# How a nanobody meets the Flavobacterium phage-like protein YoqJ

The target is phage-like protein YoqJ from an unclassified Flavobacterium, and the binder is a nanobody; residues are numbered sequentially along each chain.

Target sequence: MKHYLIFSGHLIDRPDRVQKRFPQENEEIIRLKIKKCVSEIKNNTNAELYGIAGGACGGDILFHEICDELQIPTVIYLTLPPDEFKKESVSYAGKNWDTRFDDLLKRKQYKILLQTNDSQQNSIWEDTNVWMLNDALKKGGEHVTLIALWNNKEGDNKGGTKHMIDIAEKAGVKREIIDSN

Starting nanobody: QVQLQESGGGTVQPGGSLKLSCSAAPEIFDLIDGTGWFRQAPGQEREFVAGIIYVNDITYYADSVKGRFTISRDNAMNAVYLQMNSVKAEDTAVYYCAAGEVYGDISEEKSYDYWGQGTQVTVSS

Here is the predicted structure of the unmutated complex.
Amino acid sequence: MKHYLIFSGHLIDRPDRVQKRFPQENEEIIRLKIKKCVSEIKNNTNAELYGIAGGACGGDILFHEICDELQIPTVIYLTLPPDEFKKESVSYAGKNWDTRFDDLLKRKQYKILLQTNDSQQNSIWEDTNVWMLNDALKKGGEHVTLIALWNNKEGDNKGGTKHMIDIAEKAGVKREIIDSN
Amino acid sequence: QVQLQESGGGTVQPGGSLKLSCSAAPEIFDLIDGTGWFRQAPGQEREFVAGIIYVNDITYYADSVKGRFTISRDNAMNAVYLQMNSVKAEDTAVYYCAAGEVYGDISEEKSYDYWGQGTQVTVSS
């Protein structure tokens, strides 16, 4: 039996973010919370686990890396081609995030929603969330769990973690919320 | 045995039109989320023509066919079409449909799991 884990979570905070979601210094604490959640799921099932998540700095990259440690295969879902996605959602965080992103793409399969950057759609990030959810449901049926790293406060309506939680709820998908605070 | 089947190939005059079809076998319906058309002329490497990603029916075209060819999908029949208009001699080739969970670049052959046998299109006077 296959069980699919969808991950959605906050990115590393941009320097100008007014309300903190994921400060750079919280990486290790957040990593341990994600690992605890995934480990508990793995230890409580005999199902074959598969993961899917984006590629953004912060939660997404941590999820993929943790799943590697736990021998859970994952696929990376990118809204934009790799170089453009990295520019938009990884590189600003500095540190070693670019290197970790590149390493993941060398080792894992990834999908790209928009093969060029000239799309006229203004819902591309929401479309990616819908895509991830629909793929997971297609492959796992009722055996799908959303793991969300979220502060429970923010209305990030541009296809962020709140959007993913909302569509998963409407679809009846089990949700495991990790408090990012 | 046959997981993708092309049809609609044949001979057409320059400036004419032809519609190719790609049908997926029912057993792969849940294993594919995109289709690409590729073509190979004699003595040439196989090249990308057009592709469609099913989530929003987002379409992509090689520059050489943009404005002349249209890719479309009928999800009720799980079929993908390539409408070829204003055809040119340079369009003569074997056309292959490919489908899969499209990993990586839609224009790359390695992004596709399933391939058809090919159908000949010949543009001649």

Both the structures and the binding outcomes described here are computed, not measured, so experiments could turn out differently.

## CDR2 and CDR3 across target residues 109 to 115

What happens if the starting nanobody, which serves as the first reference, takes N56→G in CDR2 and Y103→F in CDR3 together?

Computed binding goes down by a wide margin, and the reference stands. In the reference, binder N56 hydrogen-bonds to target D127, while binder Y103 lies against target V75, Q109 and K111. Glycine has no side chain to make the first contact. Phenylalanine keeps the ring but loses tyrosine's polar hydroxyl, which may matter beside Q109 and K111. The model settles on no reliable placement for this mutant, so the two effects can't be separated.

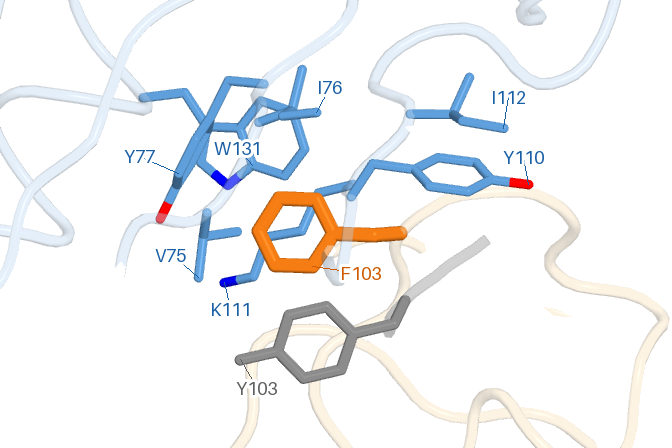
Close-up of Y103→F laid onto the earlier design's pose, with the old side chain in gray, the new one in orange and target residues including V75, Y110 and K111 in blue. These views use one predicted model apiece and draw its polar contacts as dashes; some don't hold up in repeat predictions, and the text doesn't count them.

What if Y103 becomes acidic and its neighbor gains bulk, with Y103→E and G104→I?

Computed binding again goes down sharply, and the reference is unchanged. Binder Y103 offers an aromatic surface to V75, Q109 and K111. G104 contributes through its backbone, with hydrogen bonds to the backbone of target Y110 and to Q115. Glutamate could in principle attract K111, but it gives up the ring, and that loss probably costs more. Isoleucine also adds a bulky side chain where there was none. With no dependable pose, the blame can't be divided.

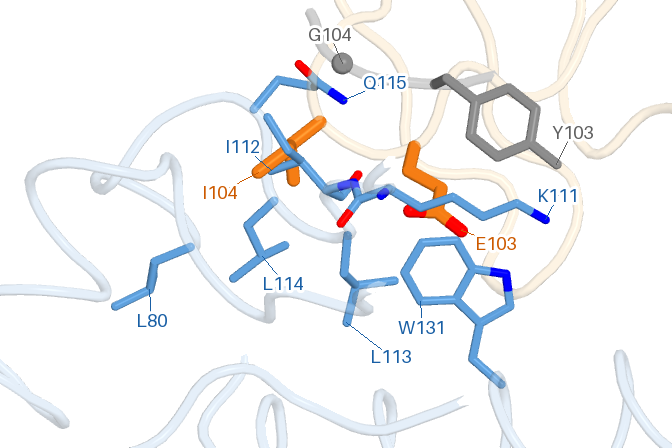
Close-up of Y103→E and G104→I laid onto the earlier design's pose, near target K111, I112, L113 and Q115.

Do gentler changes fare differently, with N56→H in CDR2 and G104→S in CDR3?

Computed binding goes down, plainly though not drastically, so neither replacement is kept. Histidine is still polar and could hydrogen-bond, yet it is larger than the asparagine that reaches target D127. Serine is small, but it is still more than glycine's bare backbone beside Y110 and Q115. The added size at one or both sites may be unwelcome. The mutant's contacts are too uncertain to say which.

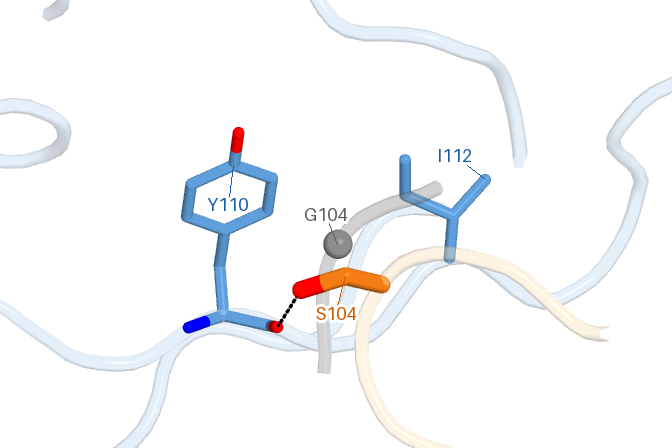
Close-up of G104→S, with target Y110 and I112 drawn.

What does Y103→P do when it is the only replacement?

Computed binding goes down by a large amount, and this time a single position accounts for it. Proline is compact and rigid and has no aromatic ring, so it can't replace the broad contact Y103 makes with target V75, Q109 and K111. Losing that ring is the likeliest reason, although the model finds no trustworthy pose to confirm it. The reference keeps its tyrosine.

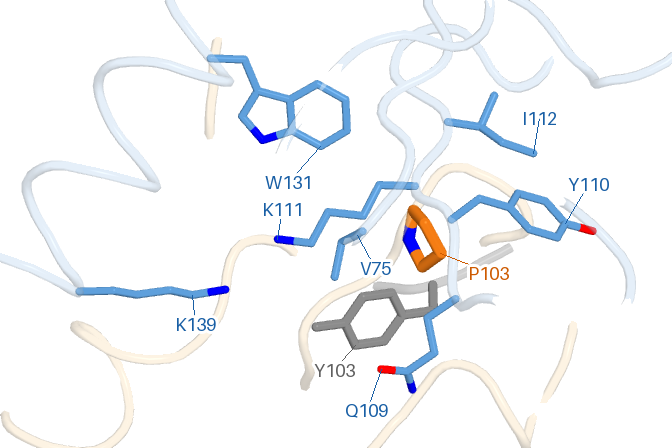
Close-up of Y103→P laid onto the earlier design's pose, near target V75, Q109, Y110 and K111.

Does D105→E, which keeps the charge and lengthens the side chain, change anything?

Computed binding goes up, and this mutant becomes the new reference. Binder D105 only grazes target Q115. E105 still touches Q115 lightly and now reaches I112 as well. The extra length probably helps, since the charge is the same, but both contacts are slight and explain the gain only in part.

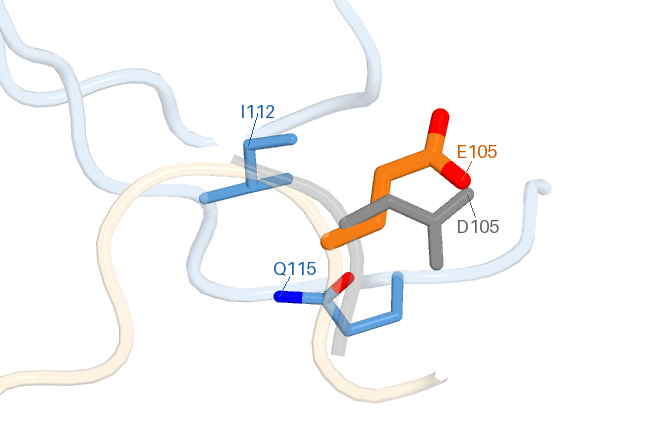
Close-up of D105→E, with target I112 and Q115 drawn.

## CDR2 and the acidic stretch of CDR3

What follows from I53→L in CDR2 combined with S111→A late in CDR3?

Computed binding goes up, and both replacements are carried into the new reference. I53 sits against target W131, whereas L53 leaves it for light contact with I112, L113 and Q115. Position 111 has no steady target contact before or after. Elsewhere, E101 now lies against target K111 and V102 hydrogen-bonds to K111 through its backbone, while D33 loses a salt bridge with K138 and N56 loses its hydrogen bond to D127. The closer hold on K111 may outweigh those losses, but the contacts don't settle it, and neither replacement can claim the gain alone.

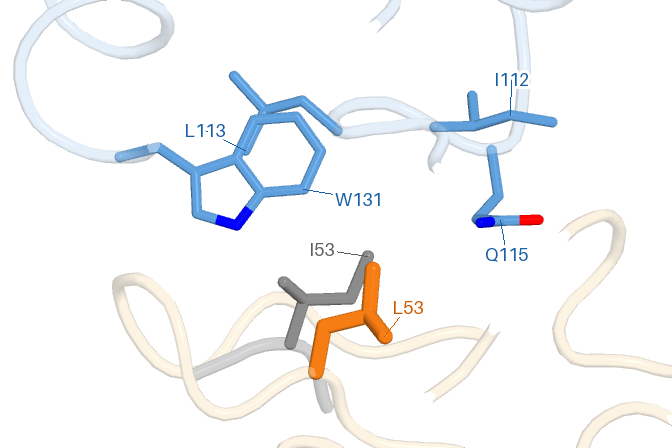
Close-up of I53→L, near target I112, L113, Q115 and W131.

Can the binder give up a negative charge with E101→Q while G104→E adds one three residues along?

Computed binding goes down heavily, and the reference stays. Binder E101 forms salt bridges with target K111 and K139, though it also sits near the like-charged D135. Glutamine is neutral, so it eases that repulsion but can't form either salt bridge. Losing the attraction is the likelier cost. G104→E also places a large charged side chain where glycine was, and without a firm pose its share stays unknown.

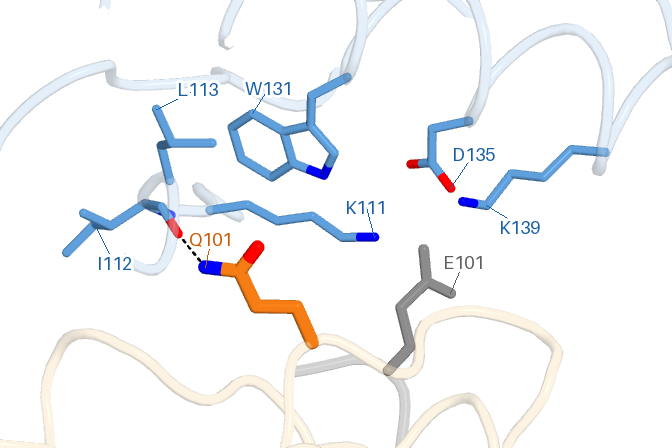
Close-up of E101→Q, near target K111, W131, D135 and K139.

What if position 53 returns to isoleucine, L53→I, alongside E108→D in CDR3?

Computed binding goes down, and the reference keeps leucine and glutamate. On paper I53 has the fuller contact, against target L113 and W131, and D33 regains its salt bridge with K138. In exchange, E101 no longer lies against K111, and V102 loses its backbone hydrogen bond there. Position 108 has no steady target contact in either form. Weaker engagement of K111 may be part of the cost, but the pairing leaves the cause open.

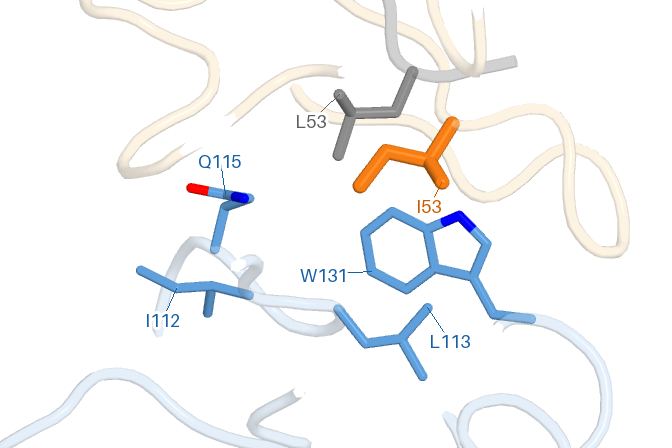
Close-up of L53→I, near target I112, L113, Q115 and W131.

## CDR1 beside K138

Does a larger, aromatic side chain help in CDR1, with I32→F alone?

Computed binding stays about level, so the replacement isn't adopted. Position 32 hydrogen-bonds to target K138 through its backbone, and that bond survives the change of side chain. Around it, D30 gains a backbone hydrogen bond to K138 and L53 comes up against Q115, while E101 and V102 lose the contacts with K111 that arrived with L53. The gains and losses appear roughly to cancel.

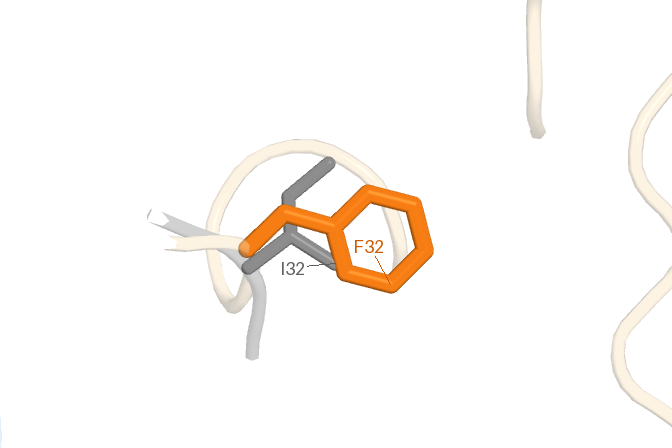
Close-up of I32→F, where no target residue is close enough to be drawn.

And if the same I32→F is joined by F29→S?

Computed binding goes up, and this mutant becomes the new reference. F29 only brushes target K138, and S29 has no steady contact at all. The backbone of F32 still hydrogen-bonds to K138, and L31 now lies against that lysine, although E101 and V102 again lose the same contacts with K111. Since I32→F alone changes little, the gain depends on having S29 beside F32. A small polar residue may simply suit a spot that makes so little use of an aromatic one, but F29→S is not tested by itself.

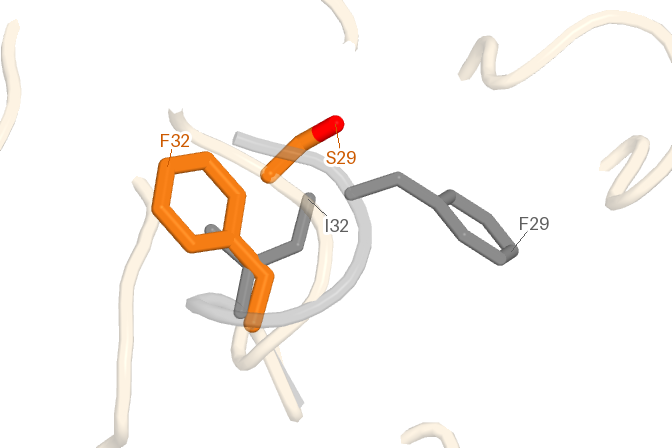
Close-up of I32→F and F29→S, where no target residue is close enough to be drawn.

## CDR2 beside L113 to T116

Can CDR2 become more polar with I58→T while CDR3 takes on a ring with G104→Y?

Computed binding holds about steady, and the reference is retained. I58 makes only slight contact with target L113 and L114, and T58 makes none that lasts. Y104 keeps the backbone hydrogen bond with Y110 and loses the one to Q115, but its side chain gains contact with Q109 and Y110. That new aromatic surface may make up for what is lost, though the pair can't show how each replacement behaves alone.

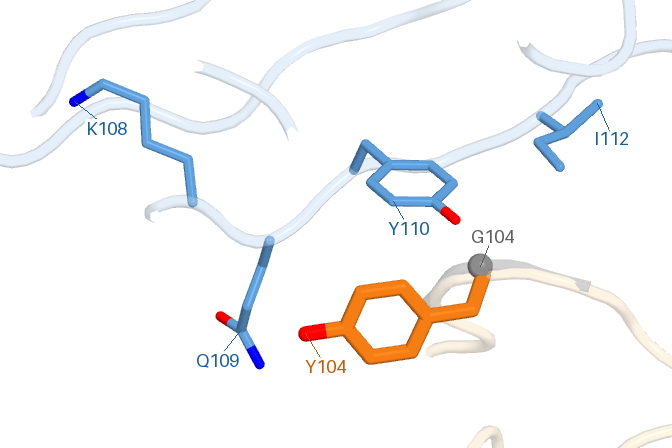
Close-up of G104→Y, near target K108, Q109, Y110 and I112.

Is Y60 in CDR2 replaceable by a polar residue without a ring, Y60→Q?

Computed binding goes down, and the tyrosine stays. The Y60 side chain hydrogen-bonds to the backbone of target Q115 and lies against Q115 and T116, while Q60 keeps only the contact with T116. E101 also loses its salt bridge with K111. New contacts do appear, from I58 to L113, from the V102 backbone to K111 and from E105 to I112, but they don't appear to compensate. Glutamine can still hydrogen-bond in principle, so the missing ring is a reasonable suspect.

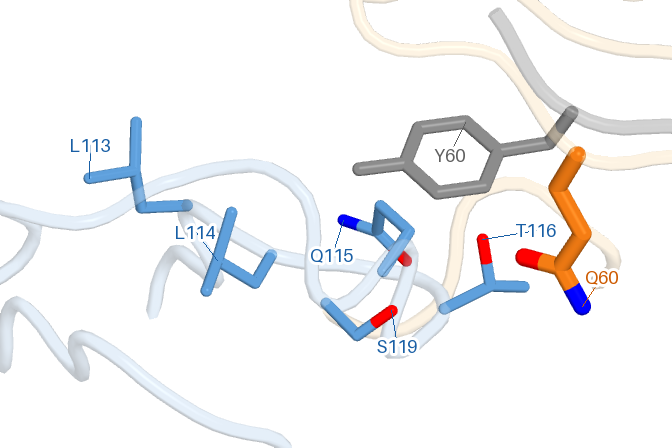
Close-up of Y60→Q, near target L113, L114, Q115 and T116.

What about L53→F in CDR2 with G104→T in CDR3?

Computed binding goes down steeply, and the reference is untouched. L53 sits against target Q115, and G104 makes its backbone hydrogen bonds with Y110 and Q115. Both replacements are larger than what they replace, so crowding is a fair guess. The model offers no reliable pose to test it, and the two can't be judged apart.

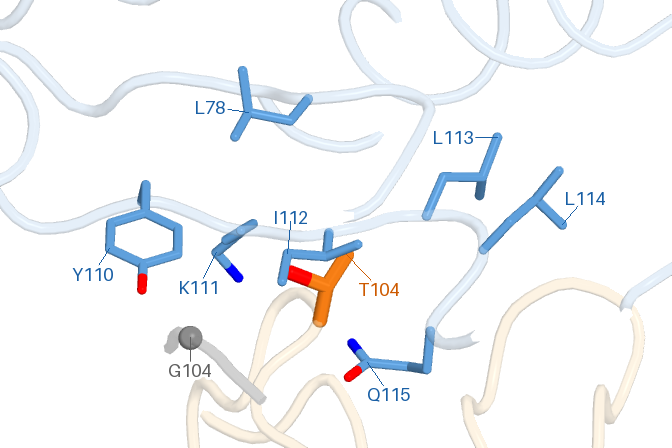
Close-up of G104→T laid onto the earlier design's pose, near target Y110, I112, L113 and Q115.

## CDR3 along K111, with its neighbors in CDR1 and CDR2

Would a tyrosine next to Y103 add useful surface, as V102→Y?

Computed binding goes down by a wide margin, and with one replacement the cause lies at this position. V102 touches target K111 only lightly, so there is little contact to lose. The more likely problem is size, since tyrosine is far bulkier than valine. No settled pose emerges to show where the ring would go. Valine remains in the reference.

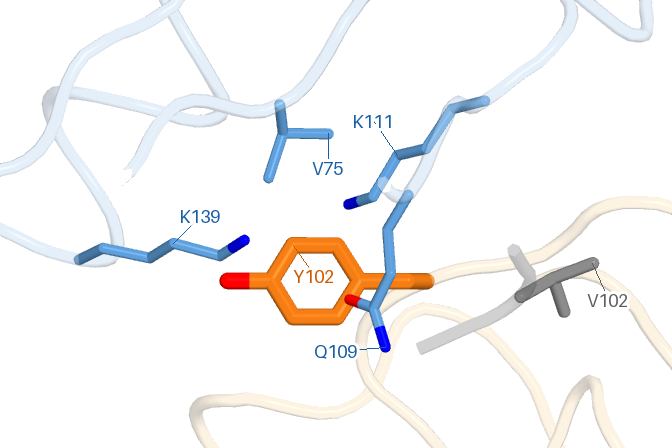
Close-up of V102→Y, near target V75, Q109, K111 and K139.

How does the binder respond to L53→I together with Y103→F?

Computed binding goes down strongly, and neither replacement is kept. L53 sits against target Q115 in the reference, and Y103 against V75, Q109 and K111. Isoleucine is close to leucine in size and polarity, while phenylalanine gives up a polar hydroxyl. That loss may again matter, but the predicted placement is too uncertain to weigh the two.

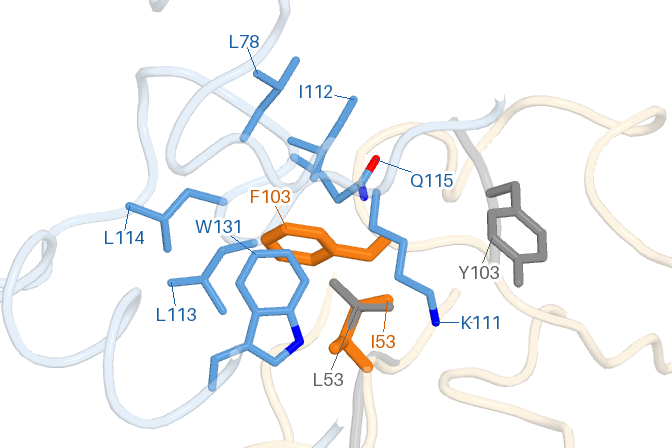
Close-up of Y103→F and L53→I laid onto the earlier design's pose, near target K111, L113, Q115 and W131.

Can a bigger ring stand in for the tyrosine, with Y103→W, while CDR1 takes F32→M?

Computed binding goes down by a large step, and the reference holds. Tryptophan is aromatic but larger than tyrosine and differently shaped, which may not suit the surface of V75, Q109 and K111. F32 meets K138 through its backbone, a bond methionine could in principle also make. The contacts can't be read with confidence, so F32→M may share the blame.

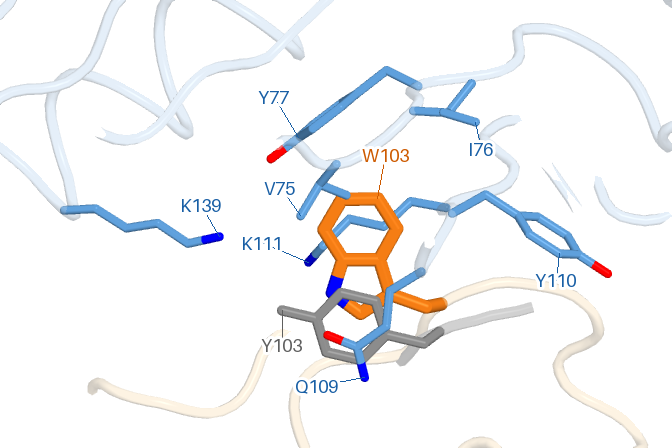
Close-up of Y103→W laid onto the earlier design's pose, near target V75, Q109, Y110 and K111.

What becomes of the end of this contact stretch with G104→M and I106→S?

Computed binding goes down markedly, and the reference stands. G104 hydrogen-bonds through its backbone to Y110 and Q115. I106 does so to Q115 and also rests its side chain on that residue. Methionine adds bulk at 104, and serine removes most of the greasy surface at 106. Either could hurt, and the lack of a dependable pose leaves them tied together.

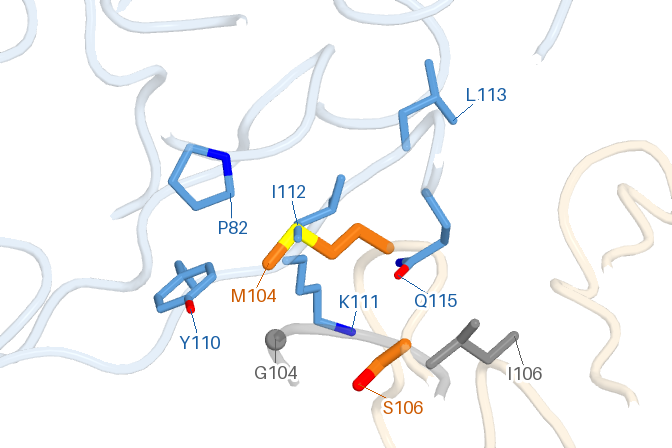
Close-up of G104→M and I106→S laid onto the earlier design's pose, near target Y110, I112, L113 and Q115.

The best design overall is therefore the reference set by F29→S with I32→F, which also carries I53→L, D105→E and S111→A. Its computed binding is far above that of the starting nanobody.

Final design: QVQLQESGGGTVQPGGSLKLSCSAAPEISDLFDGTGWFRQAPGQEREFVAGILYVNDITYYADSVKGRFTISRDNAMNAVYLQMNSVKAEDTAVYYCAAGEVYGEISEEKAYDYWGQGTQVTVSS

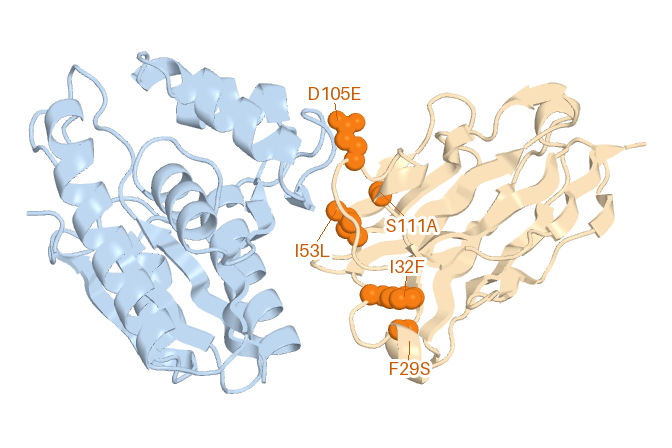
The whole final complex, with the target in pale blue, the binder in pale orange and the side chains that differ from the start as orange spheres.

## What this target wants from a binder

The predictions favor a CDR3 that covers target K111 and its neighbors with one well-chosen ring and one negative charge. At 103 that ring is tyrosine. Proline alone is costly, and phenylalanine, tryptophan and glutamate all fall far, though each of those comes with a second replacement. At 101, glutamate answers K111 and K139, and the one neutral substitute does badly, in company with G104→E. Position 102 should stay modest in size, as the lone tyrosine there shows. Position 105 gains from glutamate's extra reach.

Glycine looks safest at 104, where the backbone does the work. Serine, threonine, isoleucine, methionine and glutamate all accompany losses, while tyrosine roughly holds level, and every one of these is paired. I106 offers a greasy contact to Q115, but its only test is also paired.

In CDR2, Y60 is worth keeping for its ring and its hydrogen bond to the backbone of Q115. Leucine is the favored choice at 53, with some doubt, because every test there has a partner. The N56 contact with D127 seems less essential, since it disappears in a mutant that improves.

In CDR1, backbone hydrogen bonds reach K138, and serine at 29 with phenylalanine at 32 is the favored pairing. D33 forms a salt bridge with K111 and V55 lies against L113 and W131, but neither residue is varied here, so their importance is only inferred.

What the predictions advise against is neutralizing the charge that faces the lysines, crowding position 102, and trading away the tyrosines at 60 and 103.